Side-chain swaps in a nanobody against a Flavobacterium plasmid stabilization protein

The target is a plasmid stabilization protein from Flavobacterium, or possibly one domain of it: MGLKIYWTDSAKIEVKSIYVFFKRETSAVVAKKFIKEITDQVKLLIDQPYLGKVDQQLIGSSREFRHLIYGNYKIIYWLNIDNDQVEIWDVFDCRQEPLKIKRTK

The starting nanobody, numbered sequentially rather than by an antibody scheme, is: QVQLQESGGGLVQAGGSLRLSCKASGIIFSLFRMTWYRQAPGKERELVALINRFGFTITVDSVKGRFTISRDNVQNTVYLEMNNLKPEDTAVYYCNAYNNLLEEDYWGQGTQVTVSS

A model of the two together, with the target as the first chain:
Amino acid sequence: MGLKIYWTDSAKIEVKSIYVFFKRETSAVVAKKFIKEITDQVKLLIDQPYLGKVDQQLIGSSREFRHLIYGNYKIIYWLNIDNDQVEIWDVFDCRQEPLKIKRTK
Amino acid sequence: QVQLQESGGGLVQAGGSLRLSCKASGIIFSLFRMTWYRQAPGKERELVALINRFGFTITVDSVKGRFTISRDNVQNTVYLEMNNLKPEDTAVYYCNAYNNLLEEDYWGQGTQVTVSS
């Protein structure tokens, strides 16, 4: 029984924003390569779903979110085991004031 | 209590301009993706433009080049600048604030935009 990657609409929007950022700052070639690197990190979760750590800043939500770090980027995901899915919920540059919901609330 | 208050709607002739505002209170505004939707009578609500937490925007093709979304995190306000208005832009325009990780989804009451030919 293989896990499948599901991207939330919110995560897709964030990945698109990263693509546009890199294309503006460097080139389309560099932007596409970086997006491929992000998606390759996500694909590791198919075989290693627990590779990321439980996200301590999101403790208390209805879901146990985990994260991967790749370069300056954090990838937030949730293991929907009952449906054989790894769900990607957010992707963002940690330098852009990452979400600190549990500490700032 | 969370409130999203739209303003700036009205009656305008085709080719004219309007600027919609949506002021948010009761939320940490900078954590939310802000979206303008519109709904014409008898039609399904449709996305017009969105702006994420970091200022990245998406605008639908039917209004691209005519409508511009922006946000002011100091004033807790999102704007929709609408230029070269057409009768088909006639609708109630709704402001939406969304954060998927917080599971928070808020809507304003809407503001009417009517474009006469």

Every structure here is a model, and every verdict on binding is a prediction from a computed interface score, not a measurement.

The first variant is N52Y. The binder's N52, in CDR2, rests against E14 on a target helix and hydrogen bonds to it. Predicted binding is much weaker, and the starting design remains the baseline. The model cannot place this variant reliably. Tyrosine is far bulkier than asparagine, and a plausible reading is that its ring has no room beside the helix.

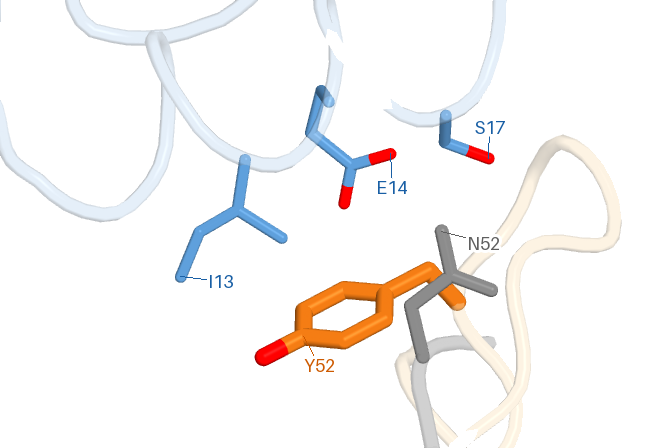
N52Y near target I13, E14 and S17, with the old side chain gray, the new one orange and target residues blue, as in all the close-ups. Throughout, dashed lines are the polar contacts of just the one model drawn; the description keeps to bonds found in a majority of the models.

Next comes F56Y/N99R. In CDR2, F56 lies across the target's helical K16, S17 and V20, while N99 in CDR3 has no lasting partner. The pair ranks far lower. The binder shifts: Y56 keeps only K16, and R99 reaches target Q96 and the backbone of E97. Binder R53 loses its salt bridges to target E14 and D90, R33 pairs with E14 instead, and N52 moves its hydrogen bond from E14 to S17. The new contacts apparently fail to repay the lost ones, though either swap could be responsible.

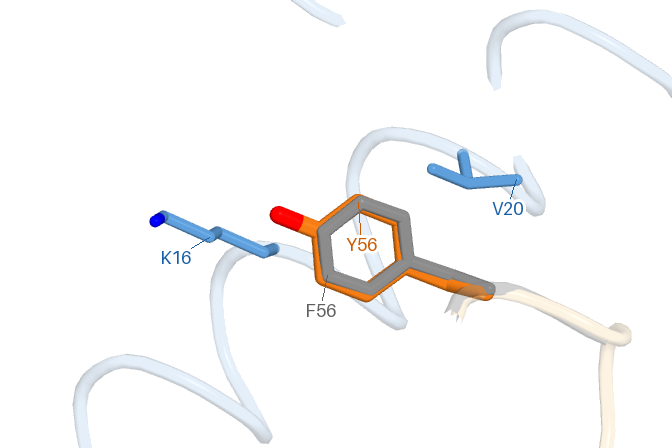
F56Y with target K16 and V20, the old binder laid onto the new pose.

F54M changes a CDR2 ring that sits against target F92 and Q96. Predicted affinity is essentially unchanged, so the baseline keeps F54. Methionine holds on to Q96 but not F92. Elsewhere, binder N52 gains a hydrogen bond to target S17, and binder I58 leaves target I13. A flexible nonpolar side chain seems an adequate substitute for the ring.

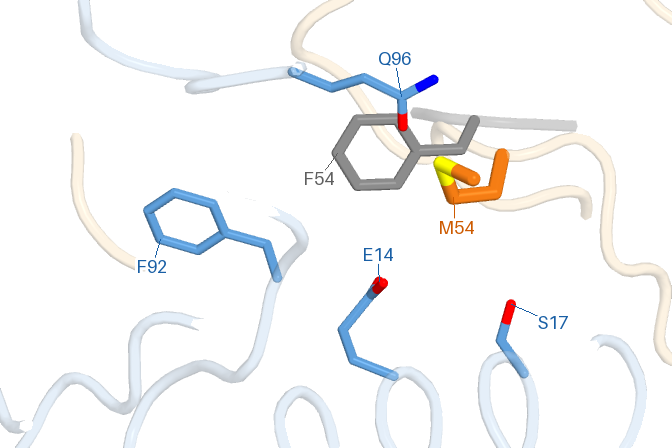
F54M with target E14, S17, F92 and Q96.

N52D/N100R replaces two binder asparagines. N52 bonds to target E14, and N100 in CDR3 nestles against target S10 and W89, hydrogen bonding to the serine and to the tryptophan's backbone. The variant is far inferior by the score and has no dependable pose. Aspartate would put a negative charge beside E14, and arginine may be too long for the space N100 fills, but the two effects cannot be separated.

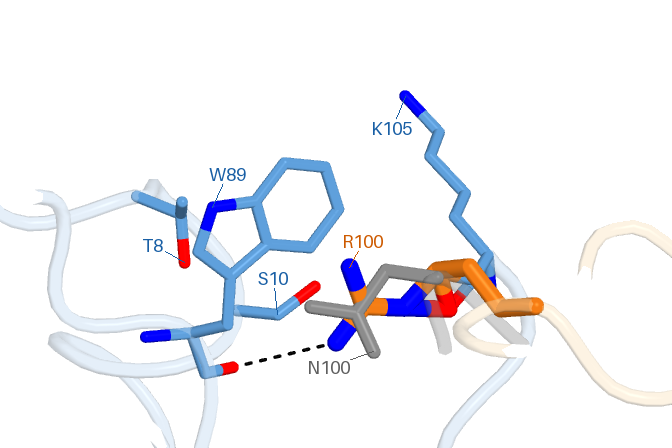
N100R with target T8, S10, W89 and K105.

In L31Y/R53N, the CDR1 leucine only grazes target L99, while the CDR2 arginine forms salt bridges with target E14 and D90. The modelled interaction gets much weaker, with no settled arrangement to inspect. A short, neutral asparagine cannot bridge those acids, which makes R53N the likelier cause, although this pair alone does not establish it.

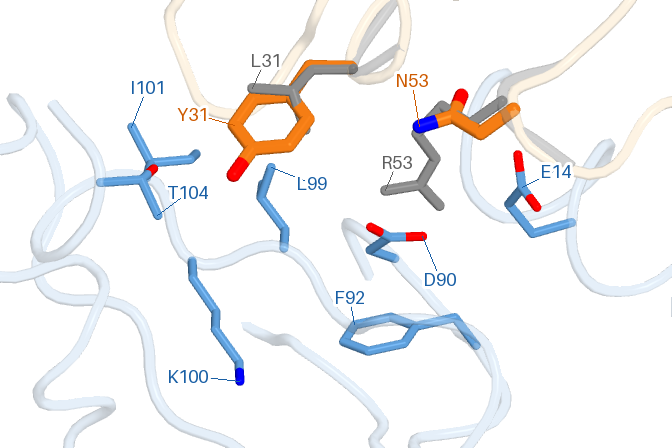
L31Y/R53N laid onto the earlier design's pose, with target E14, D90, F92, L99, K100, I101 and T104.

F54Y adds a hydroxyl to the binder ring that touches target F92 and Q96. Predicted affinity decreases sharply, and the docking becomes uncertain. Since methionine is tolerated here, the trouble may be a polar tip on a rigid ring, which cannot bend away from an unsuitable spot.

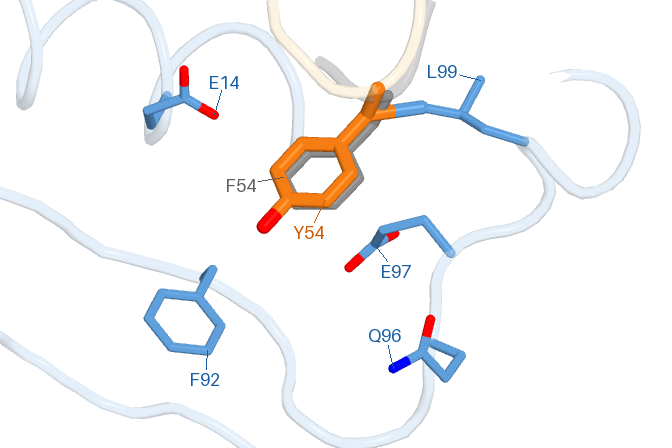
F54Y with target E14, F92, Q96, E97 and L99.

L50Q alters the CDR2 leucine that leans on I13 of the target helix. It ranks far lower and yields no trustworthy complex. Binder R33 and I58 also gather around I13, and a polar amide is probably a poor fit against that greasy side chain.

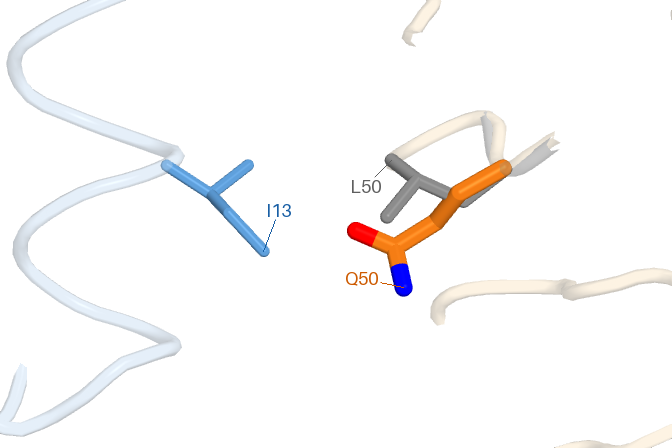
L50Q laid onto the earlier design's pose, with target I13.

L50I swaps the same leucine, still touching target I13 in the baseline, for its isomer. Predicted binding is again much weaker, with no reliable placement. Being hydrophobic is evidently not enough. Isoleucine branches closer to the backbone, so shape may matter here, either for meeting I13 or for supporting neighbouring binder residues.

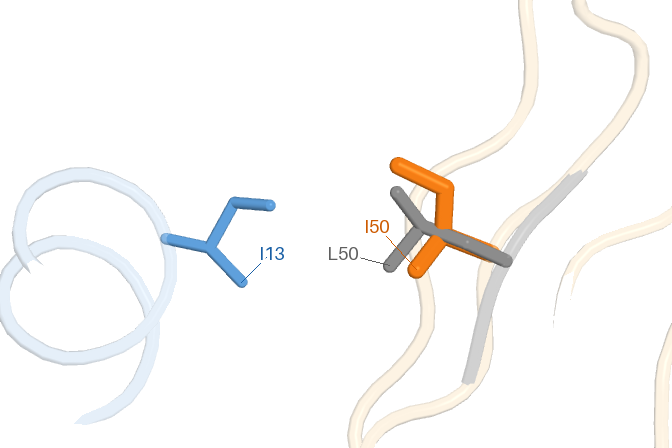
L50I laid onto the earlier design's pose, with target I13.

Y98L/E103D makes two changes in CDR3. Y98 brushes target S10, and E103 hydrogen bonds to S62 and forms a salt bridge with R63, both in a target loop. This variant is superior by the score and becomes the baseline. Each new residue keeps its predecessor's contacts, and the differences appear nearby: the backbone of binder L101 now bonds to target S61, binder L102 settles against that serine, and N100 gives up its bond to the backbone of target W89. The smaller side chains may let CDR3 sit closer to the target loop, but neither swap can take the credit alone.

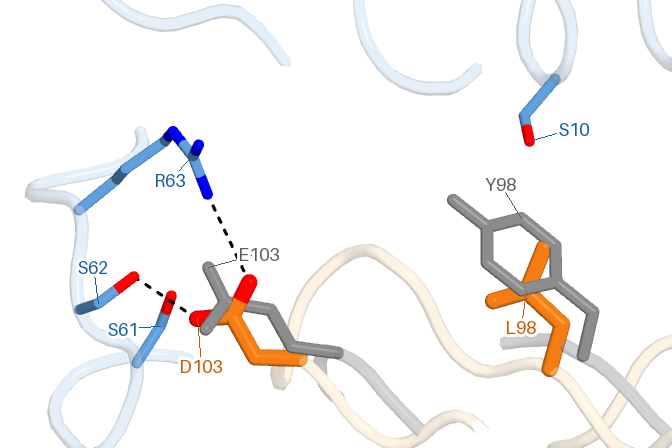
E103D and Y98L with target S10, S61, S62 and R63.

L31W enlarges the CDR1 leucine, which in the new baseline contacts target P98. The ranking is about level, and the swap is not kept. Tryptophan trades P98 for target L99 and K102. This position seems to have room for a large ring, without much to gain from one.

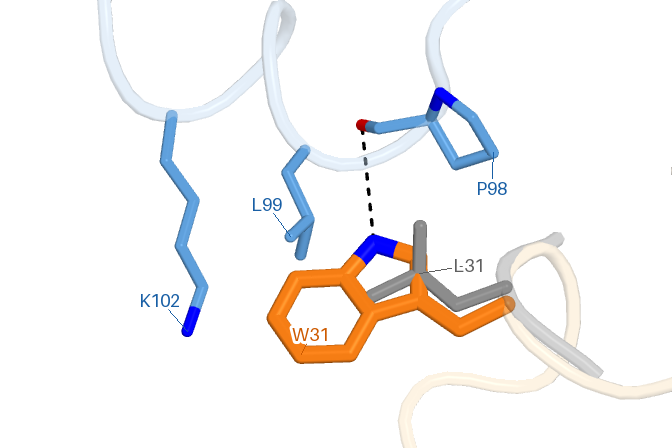
L31W with target P98, L99 and K102.

L50N/N52E changes both the binder leucine on target I13 and the asparagine bonded to target E14. Predicted affinity decreases steeply, and no convincing pose emerges. Either swap could be enough: one removes a hydrophobic partner from I13, and the other sets a glutamate against a glutamate.

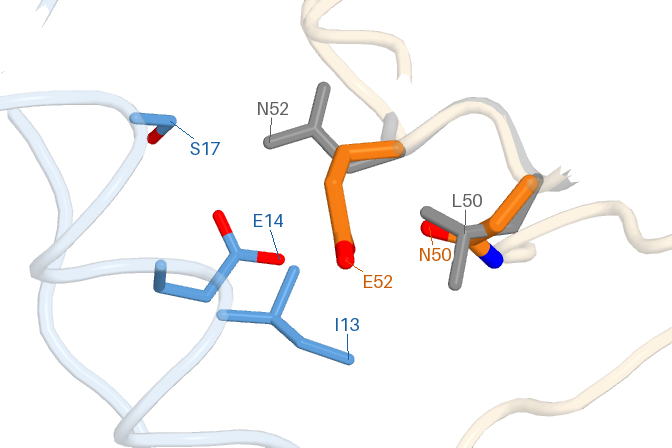
N52E and L50N laid onto the earlier design's pose, with target I13, E14 and S17.

R53H, made alone, replaces the binder arginine that links target E14 and D90. The result is far inferior by the score, and the model loses confidence in the complex. Histidine is shorter and mostly uncharged at neutral pH, so it is unlikely to satisfy both acids.

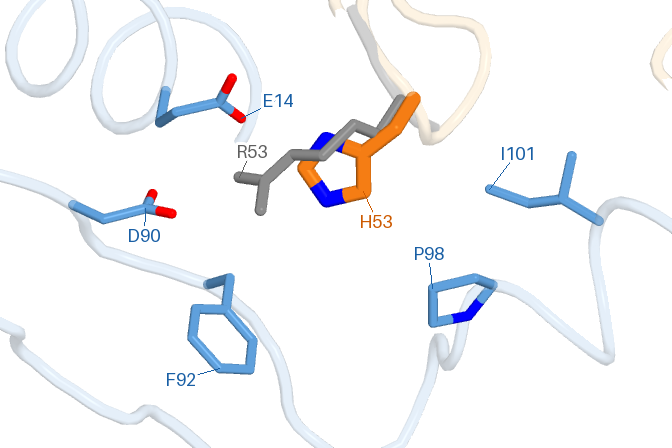
R53H with target E14, D90, F92, P98 and I101.

R53Y puts a larger ring in place of that same arginine and its salt bridges to target E14 and D90. The modelled interaction gets much weaker here too, leaving no clear pose. Tyrosine offers length and a hydrogen bond donor but no positive charge, which suggests that these cannot stand in for an ion pair.

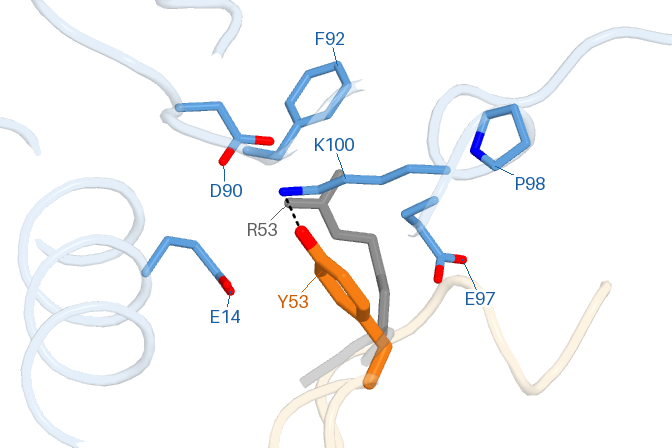
R53Y with target E14, D90, F92, E97, P98 and K100.

I28S changes a CDR1 isoleucine that has no persistent contact with the target. Predicted binding stays about the same, as does the baseline. Serine finds no partner either, as might be expected of a position outside the working interface.

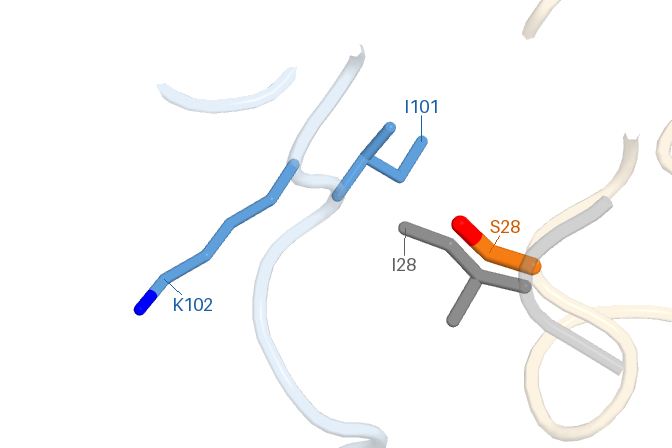
I28S with target I101 and K102.

L31Y now appears by itself, replacing the binder leucine next to target P98. It ranks about even with the baseline and is not carried forward. Tyrosine simply takes over the P98 contact. This points to R53N as the damaging half of the earlier L31Y/R53N pair, with the caveat that the baseline has changed since.

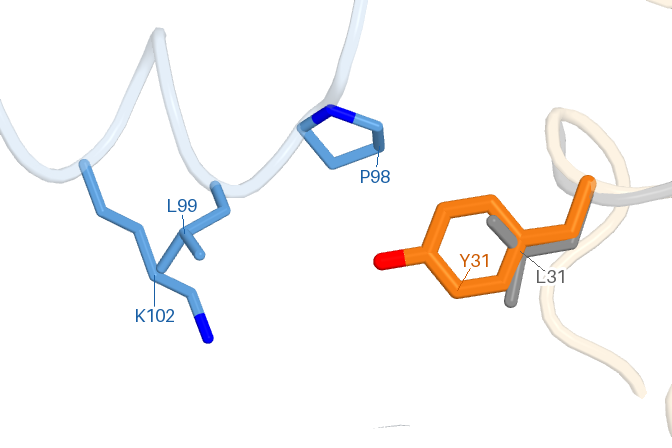
L31Y with target P98, L99 and K102.

R53K/F54W changes adjacent CDR2 residues: the arginine paired with target E14 and D90, and the phenylalanine now touching target F92, Q96 and P98. Predicted binding is much weaker. Lysine keeps the salt bridge to D90 but not to E14. Tryptophan hydrogen bonds to E14 and retains F92 and Q96, while binder D103 adds a bond to the backbone of target S62. Lysine's single amino group probably cannot span both acids as arginine's broad guanidinium does, though the tryptophan may share the blame.

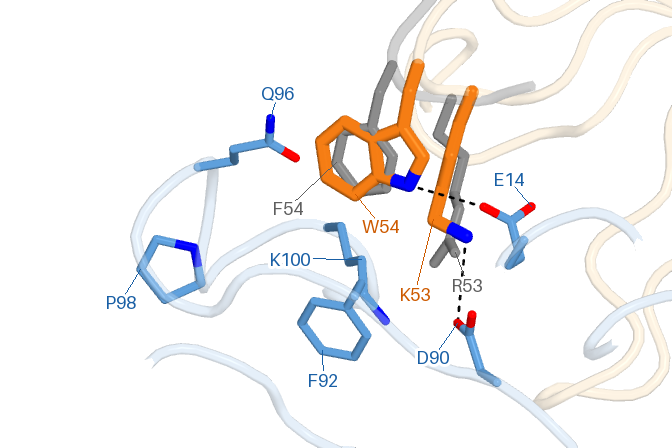
F54W and R53K with target E14, D90, F92, Q96, P98 and K100.

L31V/R53K combines the same lysine with a smaller residue in CDR1, where the old leucine touches target P98. It ranks far lower. Valine makes no consistent contact, and K53 again reaches target D90 without E14. Lysine is never tested alone, but two large drops that share this lost salt bridge suggest that positive charge by itself is insufficient.

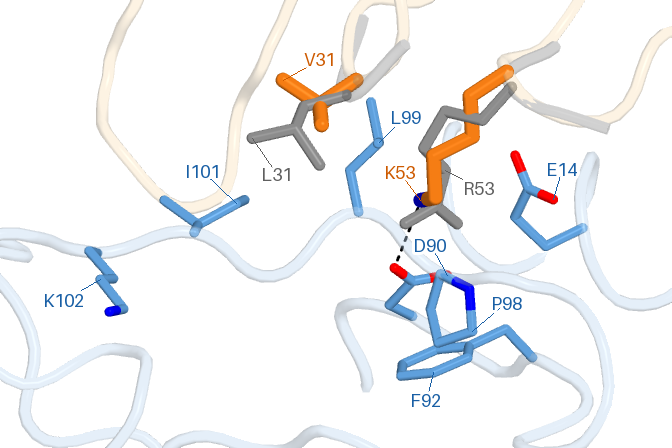
R53K and L31V with target E14, D90, F92, P98, L99, I101 and K102.

L102W replaces a CDR3 leucine whose only partner is target S61. Predicted affinity increases, and this variant becomes the baseline. The tryptophan spreads over target L58, G60, S61 and R103, and hydrogen bonds to the backbone of target I101. Binder L31 and F54 both lose touch with target P98, a cost that is apparently outweighed. The likely advantage is that a broad indole, with its own hydrogen bond donor, can engage the target's loop and its C-terminal stretch at once.

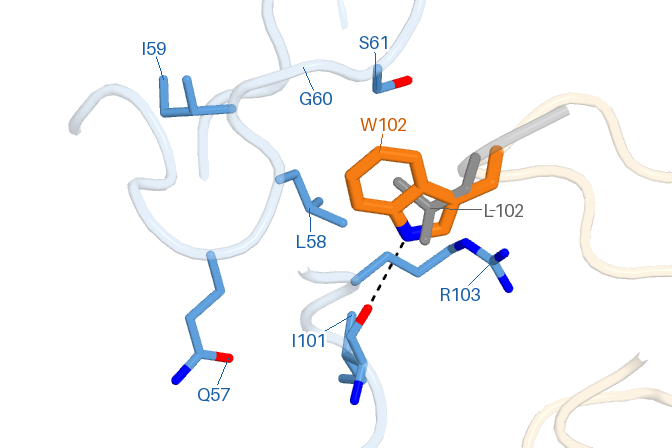
L102W with target Q57, L58, I59, G60, S61, I101 and R103.

L31S/W102L shrinks the CDR1 leucine, now against target K100, and removes the tryptophan that covers the target's L58–S61 loop and R103 and bonds to I101. The modelled interaction gets weaker, so the baseline stands. Serine has no stable contact, and leucine only skims target L58, S61 and I101. The drop fits the loss of the tryptophan, whose benefit was seen in isolation, though L31S may contribute.

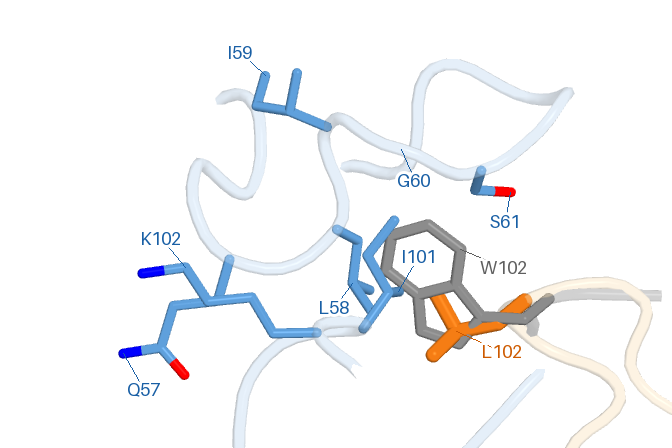
W102L with target Q57, L58, I59, G60, S61, I101 and K102.

The best design overall carries Y98L/L102W/E103D, all in CDR3. It ranks far higher than the start, and its interface is predicted with confidence. Its sequence is: QVQLQESGGGLVQAGGSLRLSCKASGIIFSLFRMTWYRQAPGKERELVALINRFGFTITVDSVKGRFTISRDNVQNTVYLEMNNLKPEDTAVYYCNALNNLWDEDYWGQGTQVTVSS

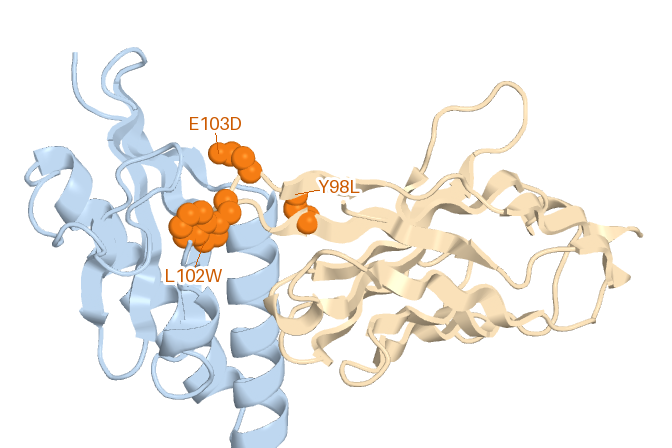
The whole final complex, with the target pale blue, the binder pale orange and the side chains that differ from the start as orange spheres.

Against this target, the predictions favor keeping the CDR2 core intact. Binder position 53 wants arginine to reach both target E14 and D90, and every variant without it ranks far lower. Position 50 wants leucine against target I13, where even isoleucine is predicted to be costly. Position 52 does best with a small, neutral asparagine beside target E14. Tyrosine is disfavored there, and acids look risky, though they are only tried in pairs. Position 54 accepts phenylalanine or methionine but not tyrosine. Binder R33, F56 and I58 complete the modelled contact with the target helix, but none is tested alone.

In CDR3, the predictions favor tryptophan at binder position 102, spanning the target's L58–S61 loop and its C-terminal I101 and R103. They also favor L98 and D103 as a pair, with the aspartate facing target S62 and R63. Around these, the final model has binder N100 at target S10 and W89, binder L101 against target L58, F65 and W89, and binder E104 in a salt bridge with target R103. The two variants that bring an arginine into binder position 99 or 100 rank far lower, each alongside another swap. CDR1 positions 28 and 31 tolerate the single swaps tried but offer no predicted gain, so the models favor preserving the fit around target I13, E14 and D90 while extending CDR3's reach over the S61 loop.